# Nanobody substitutions against a bacterial HIT family protein

Our target was a bacterial HIT family protein.

Target sequence: MNCIFCNIDEKRIIAENDGAFAFYDGFPVSQGHILVIPKKHFSNYFEADQQTKDELWKLIDECKEIVDKKLNPDGYNIGINCGEAAGQTVMHLHIHLIPRYKGDIENPRGGVRGVIPDKRIY

Starting nanobody (both chains numbered sequentially): EVQLVESGGGLVQPGGSLRLSCTASGMSFIDHPTGWYRQAPGNQRELAATISIVGRIKYADSVKGRFTISRDKNTVYLQMNSLKPEDTAVYYCHLEELLNLFTSLHYWGQGTQVTVSS

Structure prediction before any mutation:
């Protein structure tokens, strides 16, 4: 078996729709860090059909409501690593929903620009 | 502090019914996997019924069709019908707090005795 996201323990699923599952990340970068994945196995977001994209983003919205209620974060980052050059290591598409809290880093300016650390601040 | 308190156990004749309740304080059943487990004398604790966060219900084969699990915000229930002597056990309410993909905290009640005997 080559895909750990194809066999997620059903009890770990915290939200679901017809095309997608959501569960907490195994190596969270913040409290409430969620992964949203398609039920179908494929690696590249740009290969997803429109129905799958719709289901993924609907579930992201639902997960935001769950985290808002439980943890009341101050913001979010949403990201997808598409391809090895972008740091993808599990070849099953997963969308990161990362809650952010005031003070969790000293200077958060730039946000997702931090994928290239020296270019985050501008 | 999370506390789970079971009630509704007792002595009943074969074919009878009981309704177990478990009240939670400090945490809601709606936001967490929850269920009922049982332990007969000399045996390991085993699953009887569970509800996932998304509402998926599982029953042990030995109770399917006879037991029904349900929940609301502060209480989880187990309706037990057509009881058999084999159902005699201590029944434990369970709540699981998922911390991340790999780890959880588990909360248990003190248990309530169910005895099915003629």
């Amino acid at each position: 078996m080559n895909c750990i996201f194809c066999n997620i323990d059903e009890k770990r699923i915290i939200a679901e729709n017809d095309g997608a599952f959501a569960f907490y990340d195994g190596f969270p970068v913040s409290q409430g860090h969620i992964l949203v994945i398609p039920k179908k196995h494929f690696s590249n977001y740009f290969e997803a059909d429109q129905q799958t994209k719709d289901e993924l983003w609907k579930l992201i919205d639902e997960c935001k409501e769950i985290v808002d209620k439980k943890l009341n974060p101050d913001g979010y980052n949403i990201g997808i690593n598409c391809g090895e050059a972008a740091g993808q290591t599990v070849m099953h598409l997963h969308i990161h929903l990362i809650p952010r809290y005031k003070g969790d880093i000293e200077n958060p300016r730039g946000g997702v620009r931090g994928v290239i650390p020296d270019k985050r601040i501008y | 502090e999370v506390q789970l308190v079971e009630s509704g156990g007792g002595l009943v004749q074969p074919g009878g019914s009981l309704r177990l309740s478990c009240t939670a304080s400090g945490m809601s059943f709606i936001d967490h996997p929850t269920g009922w487990y049982r332990q007969a004398p000399g045996n390991q604790r085993e699953l009887a019924a569970t509800i996932s966060i998304v509402g998926r219900i599982k029953y042990a084969d030995s109770v399917k069709g006879r037991f029904t699990i349900s929940r609301d915000k502060n209480t989880v229930y187990l309706q037990m019908n057509s009881l058999k002597p084999e159902d005699t056990a201590v029944y434990y309410c369970h709540l699981e707090e998922l911390l991340n993909l790999f780890t959880s905290l588990h909360y248990w009640g003190q248990g309530t005795q169910v005895t099915v005997s003629s």

All structures and effects on binding were predicted by computer; none was measured by experiment.

## Mutant 1

With V54D and K58Y in the nanobody, predicted affinity decreased sharply. V54, in CDR2, had rested against target A15, while K58 had no steady partner. The mutant could not be placed reliably, so we can only suspect that aspartate's charge suited that nonpolar contact poorly.

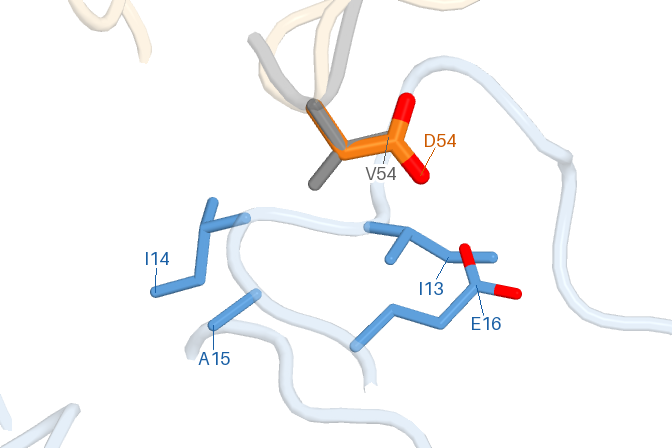
V54D overlaid on the earlier pose near target I13 to E16, with the old side chain gray, the new orange and the target blue. Here and below, any dashes link polar atoms that lie close in one sampled model; a bond that most other predictions lack is treated as absent in the text.

## Mutant 2

It seemed that D31H and T103P, placed in the incumbent, were highly unfavorable to predicted binding. D31, in CDR1, had only grazed the target, but the backbone of T103, in CDR3, had hydrogen-bonded to target R12. No dependable model emerged; proline may have distorted that backbone.

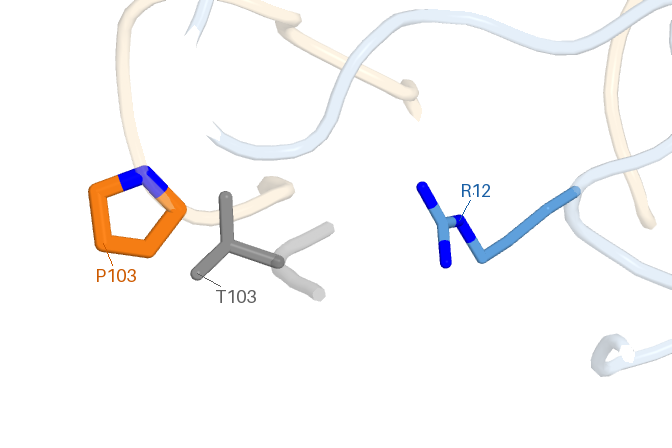
T103P beside target R12.

## Mutant 3

For the binder carrying P33A, L101T, F102W and T103D, predicted association was disfavored relative to the incumbent. L101 had nestled against target I8, R12 and F23, and F102 against target G26 and F27. The new arrangement was uncertain, and no single substitution could be blamed.

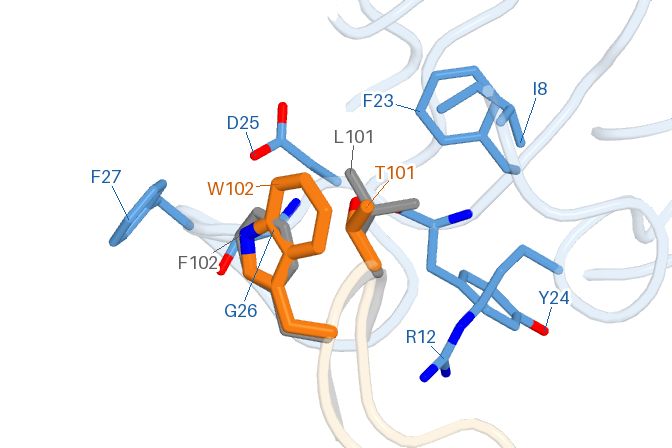
L101T and F102W with target I8, R12, F23 and F27.

## Mutant 4

The F102D, S104W mutant's predicted affinity fell steeply, and its position on the target was unresolved. Aspartate removed the ring lying against target G26 and F27, while tryptophan replaced the small hydroxyl that had bonded to target R12. Either could have been costly.

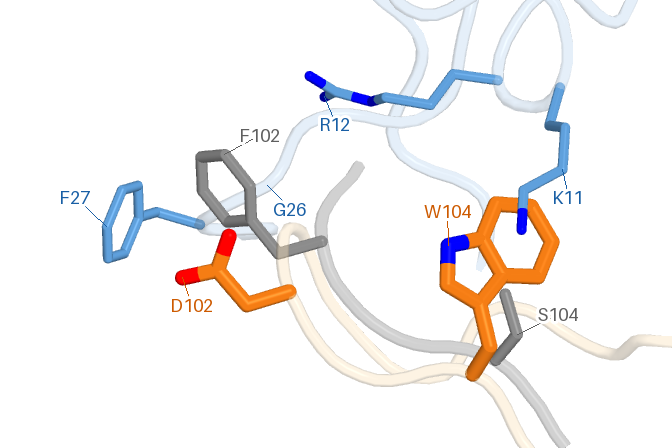
S104W and F102D with target K11, R12, G26 and F27.

## Mutant 5

Together, I53Y, L98E, F102D and S104Y appeared very unfavorable to predicted binding. I53 had touched target I14, and L98 had leaned on target R12. Glutamate might seem a natural partner for arginine, but no trustworthy complex was available to show such a pairing.

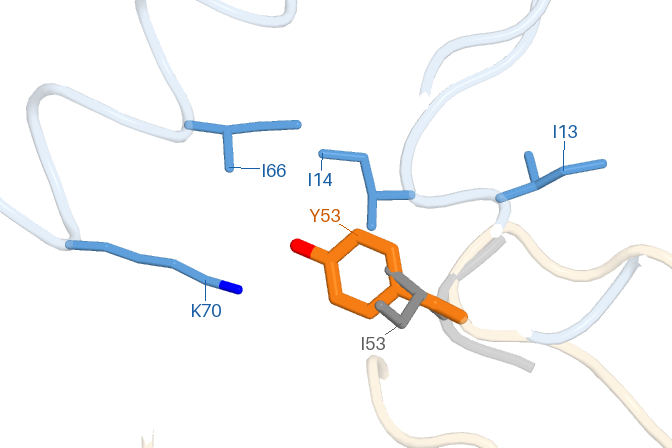
I53Y near target I13, I14, I66 and K70.

## Mutant 6

With N100T and L101E, modelled association was favored over the incumbent, and both were carried forward. T100 preserved asparagine's contacts with target R12, G26 and P28. E101 gave up leucine's packing against target I8 and R12, but its backbone now bonded to target D25 as well as Y24. Nanobody V54 also reached target E16. Perhaps a better-seated loop outweighed the lost packing.

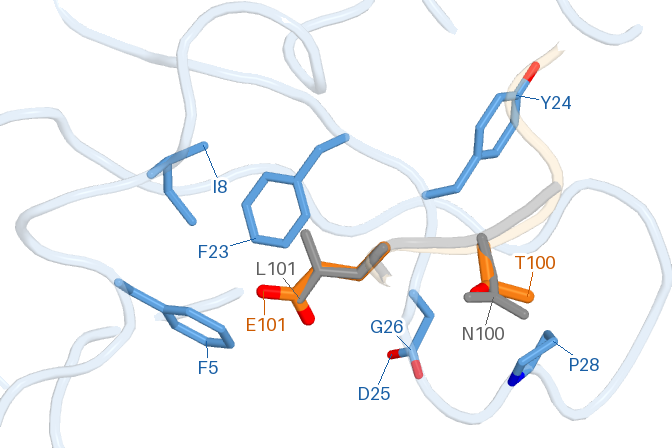
L101E and N100T with target I8, F23 to G26, and P28.

## Mutant 7

The predicted affinity of the V54I, R56F, L98A, F102I mutant dropped greatly. R56 had formed salt bridges with target E10 and E16, which phenylalanine cannot make, and alanine removed most of a side chain touching target R12 and Y24. Without a credible model, these remained only possible causes.

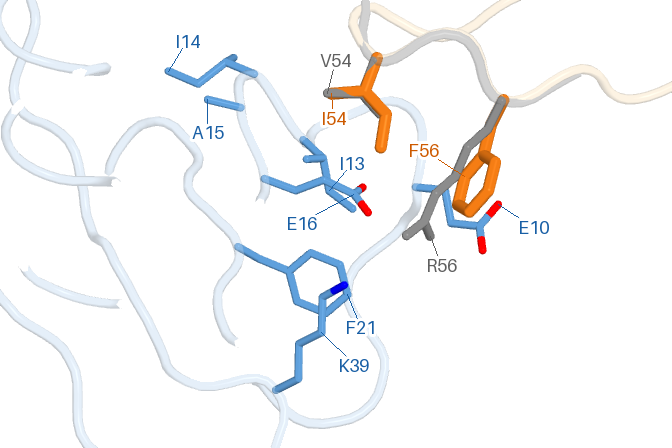
V54I and R56F overlaid on the earlier pose near target E10, A15, E16 and K39.

## Mutant 8

E96V and L98F seemed strongly unfavorable to computed binding. In the incumbent, E96 had formed salt bridges with target K11 and R12, and valine offered that basic pair no countercharge. The mutant's orientation was unclear, however, and the larger ring at 98 may also have contributed.

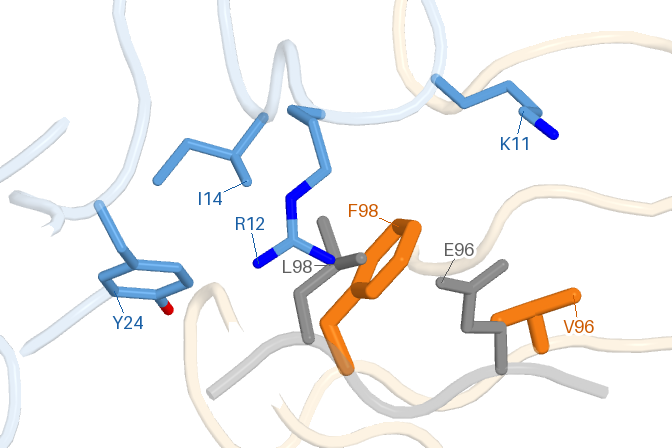
L98F and E96V with target K11, R12, I14 and Y24.

## Mutant 9

For the binder carrying E101L, F102Y and L105I, predicted association was favored, making it the new incumbent. The restored leucine regained packing against target I8 and R12 while keeping the backbone bonds to target Y24 and D25, plausibly combining both advantages. Y102 lay where phenylalanine had, and position 105 still made no steady contact.

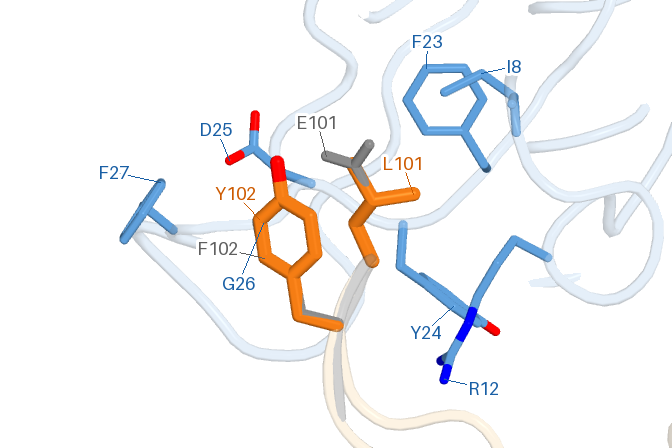
E101L and F102Y with target I8, R12 and F23 to F27.

## Mutant 10

With L101Q and Y102A, predicted affinity decreased. Glutamine kept the backbone bonds but, like glutamate earlier, lost packing against target I8 and R12. Alanine left target G26 and F27 uncovered, and nanobody T100 also lost touch with G26. Backbone bonding apparently could not compensate for this thinner packing.

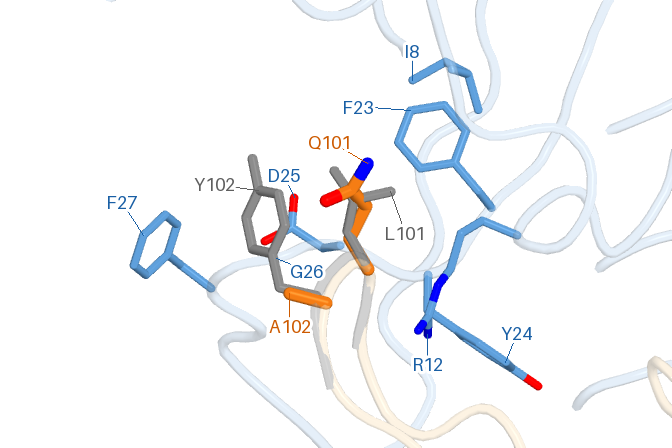
L101Q and Y102A with target I8, R12, F23, G26 and F27.

## Mutant 11

V54L, L99R and L101F, placed in the incumbent, seemed unfavorable to predicted binding. Yet L54 and F101 kept their predecessors' partners, and position 99 still only brushed target Y24. Nanobody R56 even moved clear of the like-charged target K39. The contacts did not explain this decline.

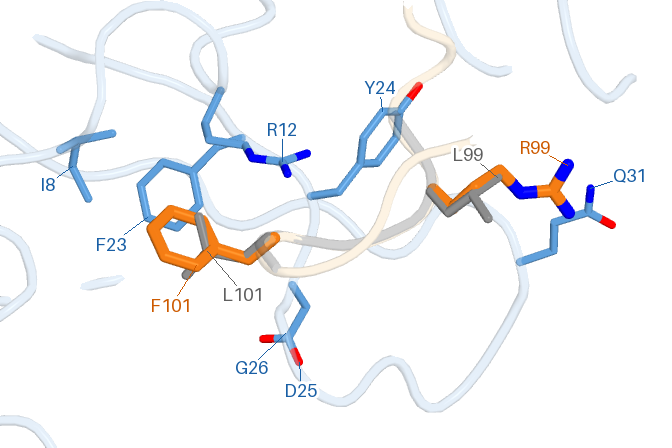
L101F and L99R with target I8, R12, F23 and Y24.

## Mutant 12

For the binder carrying V54P, L98F and Y102F, modelled association was heavily disfavored. F102 retained tyrosine's contacts, F98 additionally reached target I14, and nanobody D31 gained a salt bridge to target K69. But proline lost valine's hold on target A15 and E16, and nanobody E96 no longer packed against target K11. Those losses may have dominated.

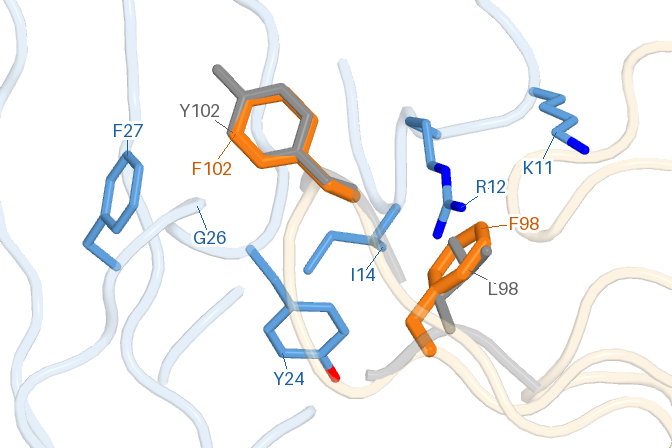
L98F and Y102F with target R12, I14, Y24, G26 and F27.

## Mutant 13

The I53L, L99D, Y102F mutant's predicted affinity decreased greatly, leaving no reliable geometry to inspect. Isoleucine had contacted target I14, and L99 had only skimmed target Y24. Since phenylalanine at 102 had served in earlier incumbents, suspicion fell more on the reshaped 53 or the newly charged 99.

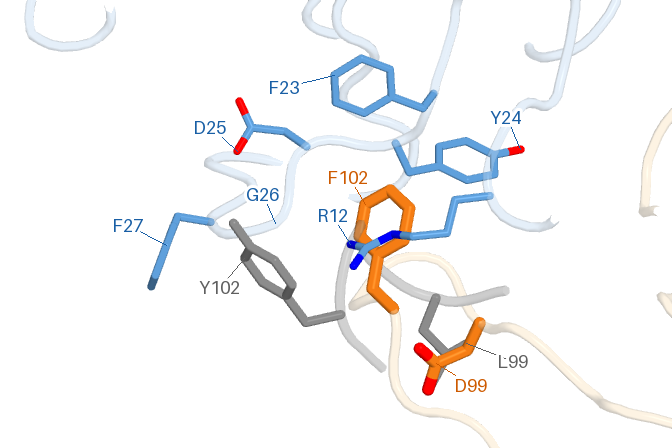
Y102F and L99D with target R12 and F23 to F27.

## Mutant 14

H32N, T34S, S52T and I57L appeared favorable to predicted binding, and all joined the incumbent. Positions 32, 34 and 57 had no steady target contact before or after. At 52, in CDR2, serine had scarcely reached target E10 and K11, whereas threonine sat against both. Its extra methyl group offered a plausible explanation, though indirect help from the others remained possible.

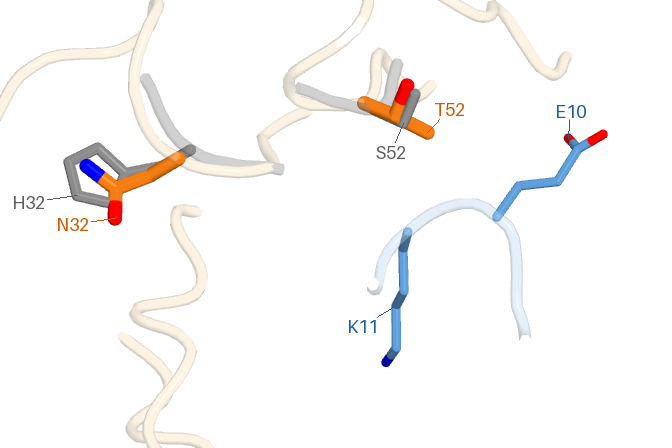
S52T and H32N with target E10 and K11.

## Mutant 15

With I53F and T103I, predicted association was disfavored relative to the incumbent. F53 still met target I14, and the backbone at 103 still bonded to target R12. Elsewhere, V54 traded target E16 for I14, while P33 and R56 lost packing against target K11 and E10, respectively. The bulkier ring may have shifted its neighbors.

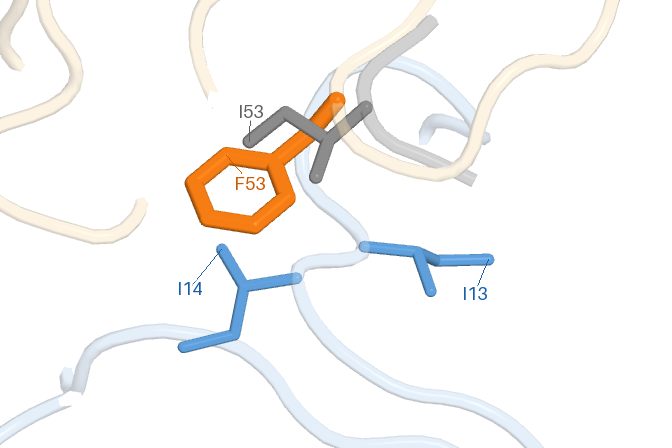
I53F beside target I13 and I14.

## Mutant 16

For I53V, L101Y, Y102W and S104R together, predicted affinity decreased. V53 still touched target I14, and Y101 added a hydrogen bond to the backbone of target D9, but W102 lost target F27. R104 replaced serine's hydrogen bond to target R12 with a close, like-charged contact. The backbones of T100 and T103 also released R12, suggesting that repulsion or crowding had loosened the loop.

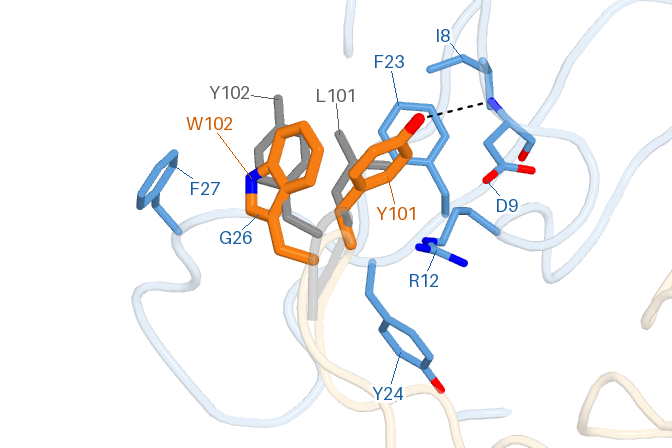
L101Y and Y102W with target I8, D9, R12, F23, G26 and F27.

## What the predictions favored

The best design overall was mutant 14, carrying H32N, T34S, S52T, I57L, N100T, F102Y and L105I. It had a confidently modelled interface and was predicted to bind far better than the start.

Final sequence: EVQLVESGGGLVQPGGSLRLSCTASGMSFIDNPSGWYRQAPGNQRELAATITIVGRLKYADSVKGRFTISRDKNTVYLQMNSLKPEDTAVYYCHLEELLTLYTSIHYWGQGTQVTVSS

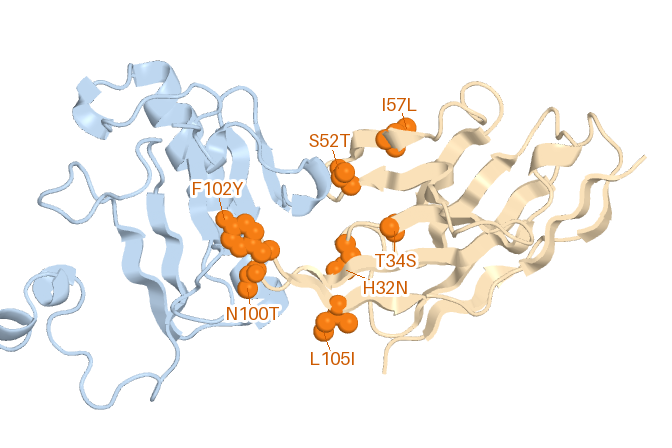
The final complex, with the target pale blue, the nanobody pale orange and side chains differing from the start as orange spheres.

So what did this target want? Substitutions always came in groups, so preferences at single positions remain inferences. The predictions favored a CDR3 wrapped around target R12, with backbone bonds from T100, L101 and T103, a small hydroxyl at 104, leucine at 98, and an acid at 96 that also engaged target K11. Leucine at 101 filled the patch beside target I8 and F23 while pairing its backbone with Y24 and D25, although glutamate was tolerated. Tyrosine or phenylalanine at 102 covered target G26 and F27.

In CDR2, the models favored compact, branched T52, I53 and V54 along target E10 to E16, and a positive R56 bridging those glutamates. They argued against removing the charges at 56 or 96, losing the ring at 102, introducing proline at 54 or 103, and putting aromatics at 53 or bulky or positive side chains at 104.